Nanobody variants against ParE

The target is the plasmid stabilization system protein ParE from Pseudomonadota.

Target sequence: MSAASYRVVFAPEARDQLAELEATIAAAGARQTAVKYVDAIVTFCEQLESFPFRGVPRDDLLPGLRVTHYRGRTVIAYRVTGETVAVLGIYYGGQDYPASFQPDPDD

Starting nanobody, numbered sequentially along its chain: QLQLVESGGGLVQAGGSMRLSCAASGSDSNNYMGWHRQAPGKQRELVAAILKSLTEYDDSVKGRFTISRDNTKNTVYLQMNSLKVEDTAVYYCARLISLFSGDADYWGQGTQVTVSS

This is the structural model for those sequences.
């Protein structure tokens, strides 16, 4: 594995989605579980520093978009620009993430 | 059991810079860390938080303050640039139980930062 030359950052939408996920799990009475789950997702996203192209290209949704999965059900949508890996969205529970990247169908 | 020790506070002129440090000891798990501040007559507020590469800042300090972490020293830093008189407060290091709400279960003793005009 080559030394990481990429830096992972989280877009505002991805940060909001992590906050919502944390709050949802905590509201179900599992605050320590919520903290650990968010930490695990962030840790998984940081692996993109070393493997920025591991995700499946989804240029059909957004030019340069890549998608990978955490534990099968959590979708991590990101884009690599220069030496930056921008996590654009984090989608849980079968959310319709392609809709987040589609322009108006008539446009 | 967990102990948080802040350092680096003091007096600084407006426009200046200062770096606060927070050394953690006693507990090995400090994944969520942050800085709060309490200005005279105001409630304590979250200033910055860090979880690995994920950082969060209060709007009033964005672009001026930077939170960082040195895992080899188990130390969290707050670099404060372009300081304003309004930044005068006691700054507290905290272990957060929630990154986004800013709730904390451990607090340091606080360090005074005074910005003079």
């Amino acid at each position: 594995m080559s030394a990481a030359s990429y830096r992972v950052v989280f877009a505002p939408e991805a940060r909001d989605q992590l906050a919502e996920l944390e709050a949802t799990i905590a509201a179900a009475g599992a605050r320590q579980t919520a903290v650990k789950y968010v930490d695990a997702i962030v840790t998984f996203c940081e692996q993109l520093e070393s493997f920025p192209f591991r995700g499946v290209p989804r240029d059909d949704l957004l030019p340069g978009l890549r998608v990978t999965h955490y534990r099968g059900r959590t979708v991590i949508a990101y884009r690599v620009t220069g030496e930056t890996v921008a996590v654009l969205g984090i989608y849980y529970g079968g959310q319709d993430y392609p809709a987040s990247f589609q322009p108006d169908p008539d446009d | 059991q967990l102990q948080l020790v802040e350092s680096g506070g003091g007096l600084v002129q407006a426009g200046g810079s200062m770096r606060l440090s927070c050394a953690a000891s006693g507990s090995d798990s400090n994944n969520y860390m942050g800085w709060h501040r309490q200005a005279p007559g105001k409630q304590r507020e979250l200033v910055a938080a860090i979880l690995k590469s994920l950082t969060e800042y209060d709007d009033s300090v964005k672009g001026r303050f930077t939170i960082s972490r040195d895992n080899t020293k188990n130390t969290v830093y707050l670099q404060m640039n372009s300081l304003k008189v309004e930044d005068t407060a006691v700054y507290y290091c905290a272990r957060l139980i929630s990154l986004f709400s800013g709730d904390a279960d451990y607090w340091g003793q606080g360090t005074q930062v005074t910005v003079s005009s």

All structures and binding outcomes here are computed rather than measured.

Q: Binder Leu51 rests against target Asp39 and Val42, and binder Leu54 against Phe10, Arg15, Leu18 and Val42. Is Leu51Tyr + Leu54Arg predicted to bind more strongly?

A: No, it is predicted to bind more weakly, so the starting design stays. No reliable pose emerges, but larger, more polar side chains may suit this mostly hydrophobic patch poorly.

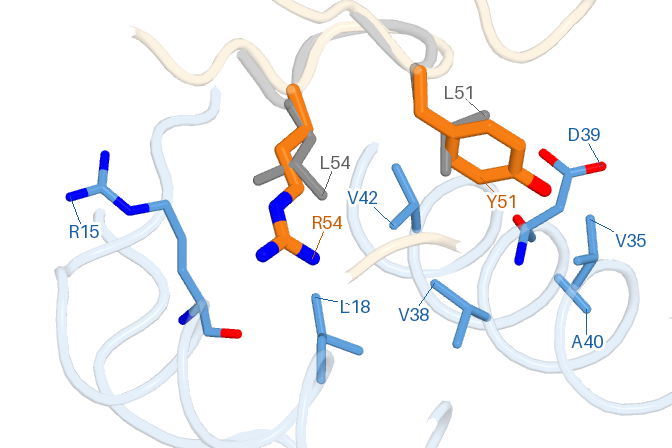
Leu51Tyr + Leu54Arg overlaid on the earlier pose, with old side chains gray, new ones orange, and target residues including Arg15, Asp39 and Val42 blue. Only one of the repeated predictions is pictured each time, with dashes for its possible hydrogen bonds; a bond that most other predictions lack is treated as absent in the text.

Q: Binder Tyr32 touches target Val35 and hydrogen-bonds to its backbone. Is Tyr32Arg expected to make the binder stickier?

A: Yes, it is predicted to be stickier and becomes the best design so far. Arg32 still touches Val35 and forms salt bridges with target Glu22 and Asp39. These probably outweigh the loss of binder Lys52's bridge to Asp39.

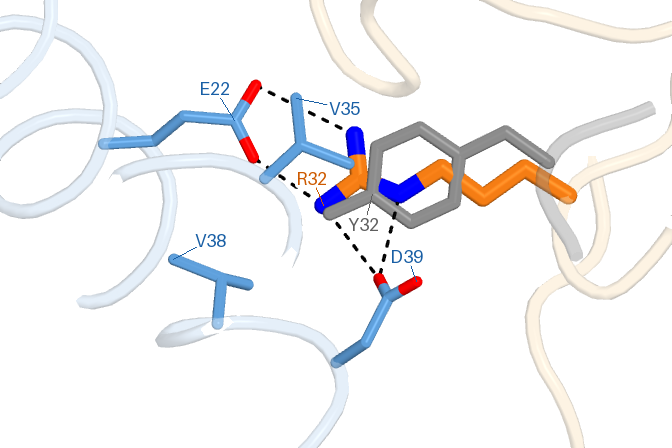
Tyr32Arg with target Glu22, Val35 and Asp39.

Q: Binder Ser53 hydrogen-bonds to target Glu46 and the backbone of Val8. What would you expect Ser53Gly to do to binding?

A: Probably weaken it, according to the prediction. Glycine keeps a backbone hydrogen bond to Glu46 but lacks the hydroxyl that made the other bonds, a likely reason for the decline.

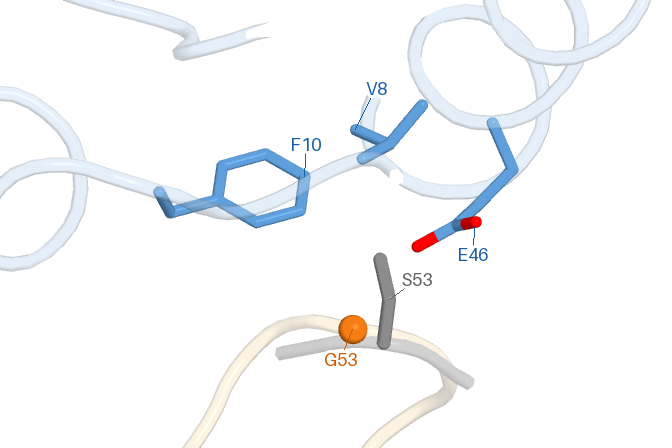
Ser53Gly with target Val8, Phe10 and Glu46.

Q: Binder Ser98 only grazes target Glu22, and binder Ser101 has no steady partner. Would Ser98Leu + Ser101Lys give a better predicted binder?

A: Yes, a better one by prediction, and both changes carry forward. Leu98 lies against target Glu22, Ala26 and Arg31. The backbone of binder residues 99 to 101 now hydrogen-bonds to Glu22, which loses its bridge to binder Arg32. The CDR3 loop seems better seated, though neither change can take sole credit.

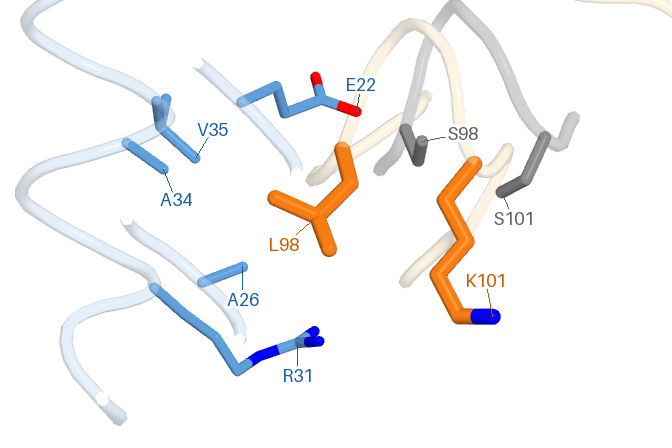
Ser98Leu + Ser101Lys with target Glu22, Ala26 and Arg31.

Q: Binder Glu56 forms a salt bridge with target Arg15. Is Glu56Trp predicted to bind more strongly?

A: No, predicted binding is comparable, and Glu56 stays. Tryptophan only brushes Arg15, while binder Phe100 trades contact with target Glu22 for Arg15. The bridge may contribute little, or the rearrangement may compensate.

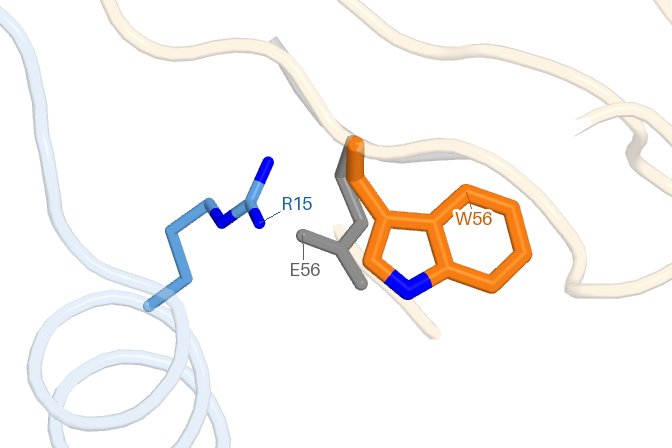
Glu56Trp with target Arg15.

Q: Binder Arg32 touches target Val35 and pairs with Asp39. Is Arg32Lys expected to make the binder stickier?

A: No, it is modelled as less sticky. Lysine hardly meets either residue, the salt bridge disappears, and binder Leu98 loses target Arg31. Arginine's longer reach and broader charged group probably matter beyond charge alone.

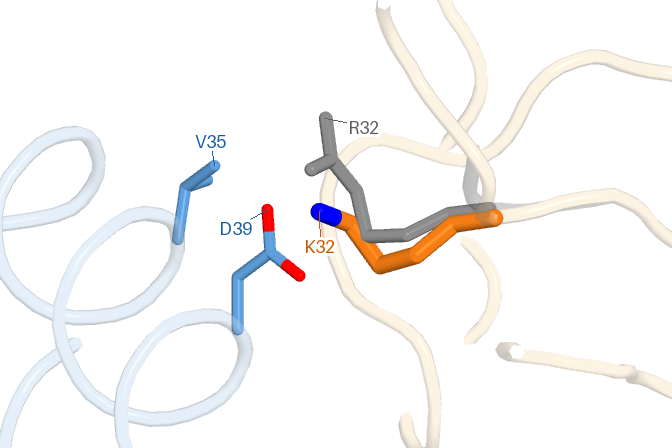
Arg32Lys with target Val35 and Asp39.

Q: Binder Leu99 hydrogen-bonds to target Glu22 through its backbone. What effect on binding would you expect from Leu99Phe?

A: It is predicted to strengthen binding greatly, giving the new best design so far. Phe99 makes the same backbone bond, while binder Ser53 gains packing against target Val8, and binder Leu54 against target Leu18. The ring may help settle the whole binder, but its own contacts do not explain the gain.

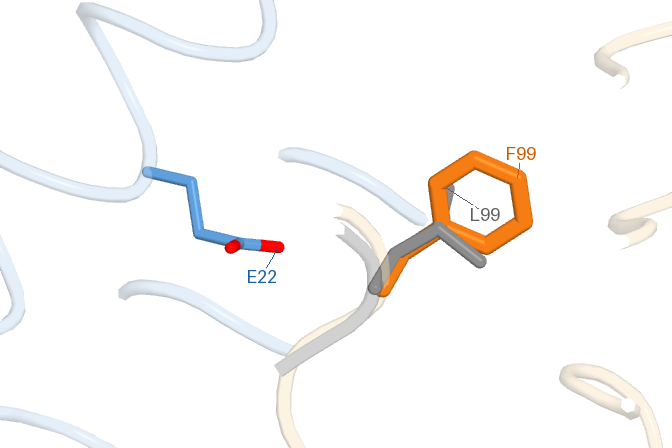
Leu99Phe with target Glu22.

Q: Binder Leu98 contacts target Glu22, Ala26 and Arg31, and the backbone of binder Phe99 bonds to Glu22. Would Leu98Tyr + Phe99Ile give a better predicted binder?

A: No, a far worse one is predicted. Those contacts survive, and Tyr98 even adds target Val35, so the contacts leave the drop unexplained. Losing the ring at 99 or crowding position 98 could be responsible.

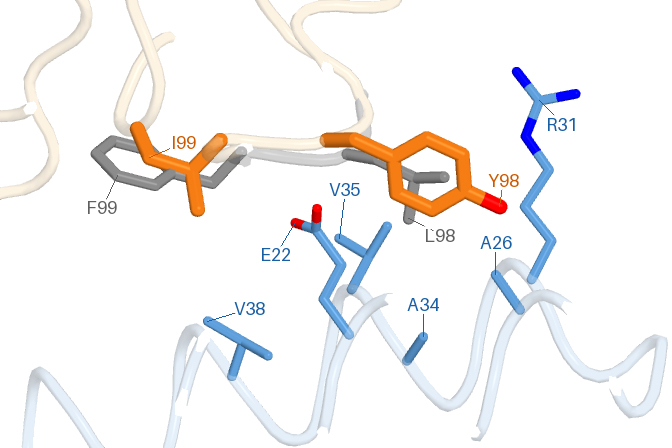
Leu98Tyr + Phe99Ile with target Glu22, Ala26, Arg31 and Val35.

Q: Binder Leu54 nestles among target Phe10, Arg15, Leu18 and Val42. Is Leu54Ile predicted to bind more strongly?

A: No, computed binding is much weaker. Isoleucine loses Arg15 and Leu18, and binder Leu51 and Ser53 also lose some packing. Since both side chains are hydrophobic and equal in size, branching nearer the backbone probably spoils the fit.

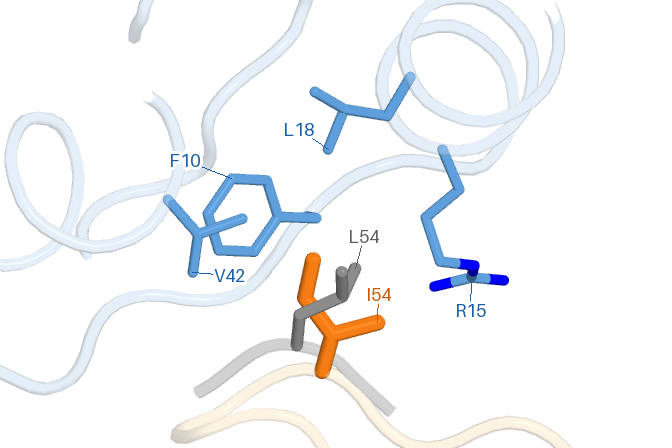
Leu54Ile with target Phe10, Arg15, Leu18 and Val42.

Q: Binder Phe100 covers target Leu18, Ala19 and Glu22, while binder Asp103 pairs with target Arg31. Is Phe100Leu + Asp103Arg expected to be stickier?

A: No, it is predicted to be far less sticky, and its placement is uncertain. Reduced packing at 100 and repulsion from target Arg31 are both plausible causes.

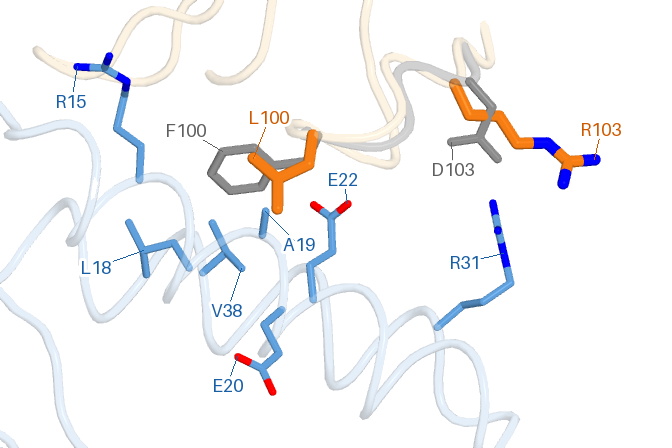
Phe100Leu + Asp103Arg overlaid on the earlier pose, with target Leu18, Ala19, Glu22 and Arg31.

Q: Binder Leu54 occupies the patch around target Phe10, and binder Leu98 the one around target Ala26. What would you expect Leu54Glu + Leu98Ile to do to binding?

A: Weaken it sharply, by prediction, leaving no dependable pose. Burying a charge among hydrophobic residues at 54 is probably costly, though the altered shape at 98 may contribute.

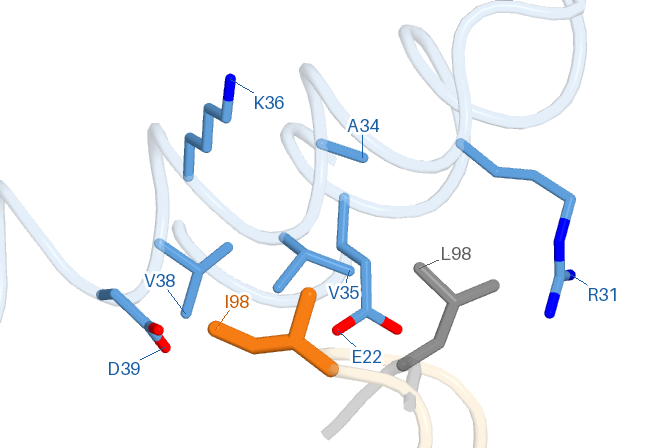
Leu98Ile overlaid on the earlier pose, with target Glu22, Arg31 and Val35.

Q: Binder Ser53 meets target Val8 and Glu46, and binder Leu98 meets Glu22, Ala26 and Arg31. Would Ser53Gly + Leu98Ser give a better predicted binder?

A: No, the prediction is much worse. Gly53 retains only its backbone bond, Ser98 makes little contact, and binder Phe99 and Phe100 lose their backbone bonds to target Glu22. Both CDR2 and CDR3 seem to loosen, even though binder Arg32 regains its bridge to Glu22.

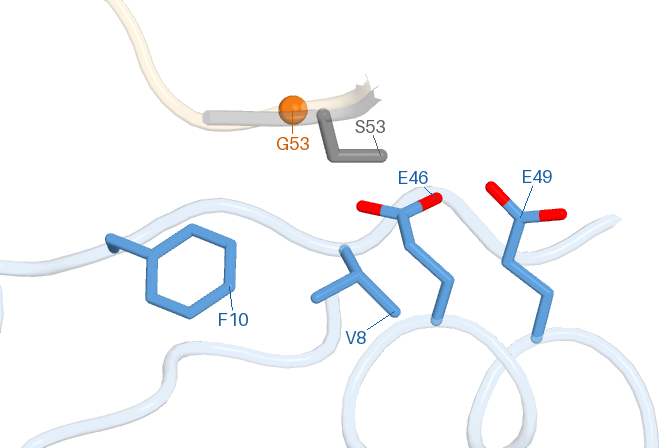
Ser53Gly with target Val8, Phe10, Glu46 and Glu49.

Q: Binder Lys52 lies along target Val42, Thr43 and Glu46. Is Lys52Asp predicted to bind more strongly?

A: No, it is predicted to bind far more weakly and cannot be placed reliably. Aspartate probably sacrifices the long chain's packing while bringing negative charge near target Asp39 and Glu46.

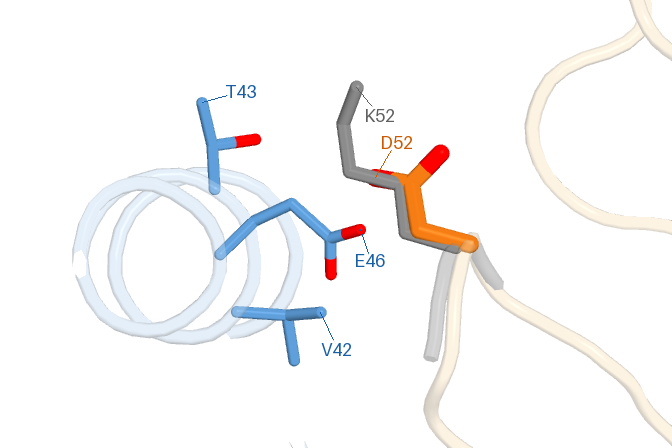
Lys52Asp overlaid on the earlier pose, with target Val42, Thr43 and Glu46.

Q: Binder Leu51 touches target Asp39 and Val42, while binder Ser53 engages Val8 and Glu46. Is Leu51Phe + Ser53Gly expected to be stickier?

A: No, it is modelled as much less sticky. Phe51 keeps leucine's partners, but Gly53 loses Val8 and the side-chain bond to Glu46. Ser53Gly was unfavorable alone and likely contributes here, while the effect of Phe51 remains unclear.

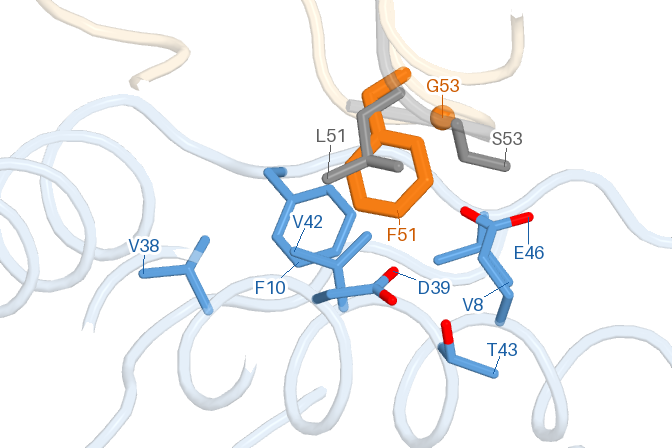
Leu51Phe + Ser53Gly with target Val8, Asp39, Val42 and Glu46.

Q: Binder Ser53 bonds to target Glu46, and binder Leu54 fills the patch around target Phe10. How would you expect Ser53Glu + Leu54His to affect binding?

A: A large weakening is predicted, with no trustworthy pose. Glutamate may repel target Glu46, and the polar histidine ring may be a poor substitute for leucine.

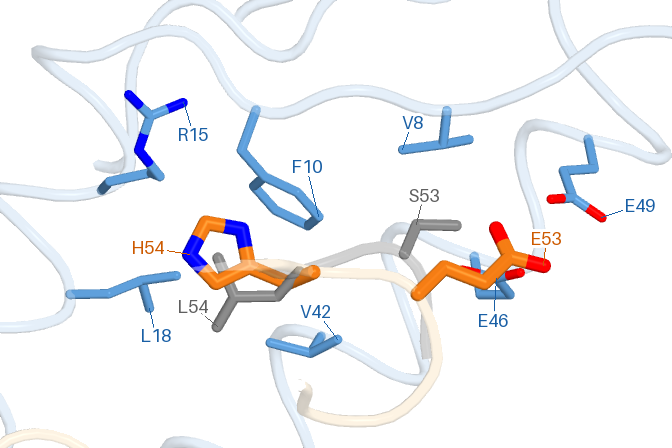
Ser53Glu + Leu54His overlaid on the earlier pose, with target Phe10, Leu18 and Glu46.

Q: Binder Ile97 only skims target Arg31 and Val35. Would Ile97Glu give a better predicted binder?

A: No, a roughly equivalent one is predicted, so Ile97 stays. Glu97 gains a salt bridge with target Arg31 and a hydrogen bond to target Gln32. The cost of stripping water from these groups may cancel the benefit.

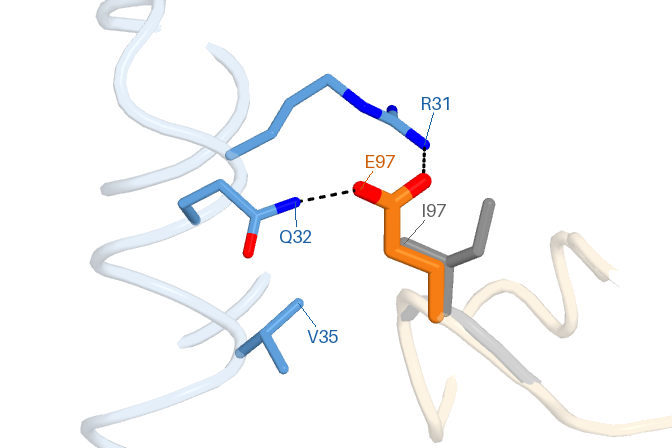
Ile97Glu with target Arg31, Gln32 and Val35.

Q: Binder Leu54 contacts target Phe10, Arg15, Leu18 and Val42, and binder Phe100 contacts Leu18, Ala19 and Glu22. Is Leu54Phe + Phe100Met predicted to bind more strongly?

A: No, predicted binding is far weaker, and the pose is unresolved. A ring may be too bulky at 54, while flexible methionine may pack less well at 100.

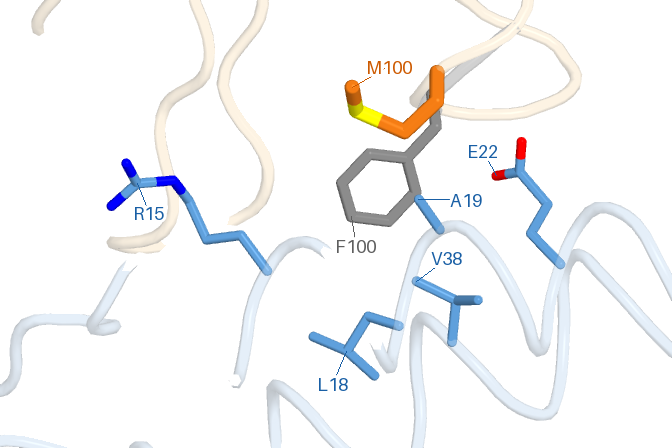
Phe100Met overlaid on the earlier pose, with target Leu18, Ala19 and Glu22.

The best design overall carries Tyr32Arg + Ser98Leu + Leu99Phe + Ser101Lys. It is predicted to bind far better than the start, with a confidently modelled interface.

Final sequence: QLQLVESGGGLVQAGGSMRLSCAASGSDSNNRMGWHRQAPGKQRELVAAILKSLTEYDDSVKGRFTISRDNTKNTVYLQMNSLKVEDTAVYYCARLILFFKGDADYWGQGTQVTVSS

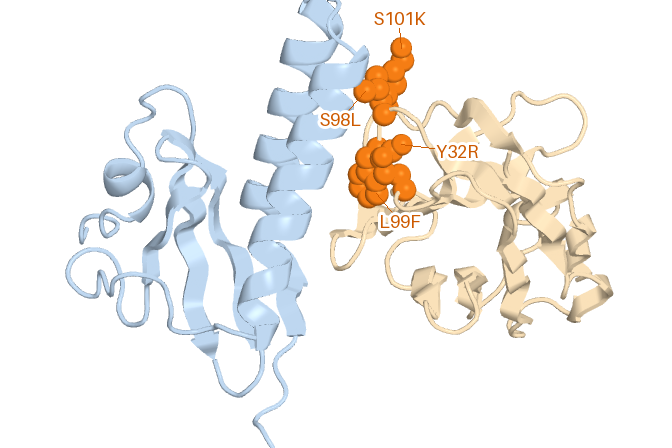
The final complex, with the target pale blue, the binder pale orange and side chains that differ from the start as orange spheres.

Against this largely helical ParE surface, the predictions favor arginine at binder position 32, reaching target Asp39. In CDR2 they favor a long, positive Lys52, a Ser53 hydroxyl for target Glu46, and leucine's particular shape at 54 for the patch around target Phe10. In CDR3 they favor an aromatic Phe99, in a loop where Leu98 and Phe100 supply packing and the backbone bonds to target Glu22.

They argue against lysine at binder position 32, aspartate at 52, glycine at 53 and isoleucine at 54. Designs replacing Leu98 or Phe100 also fare poorly, though always alongside another change. Salt bridges alone are a weak guide, since removing one at binder position 56 or adding one at 97 leaves predicted binding about the same.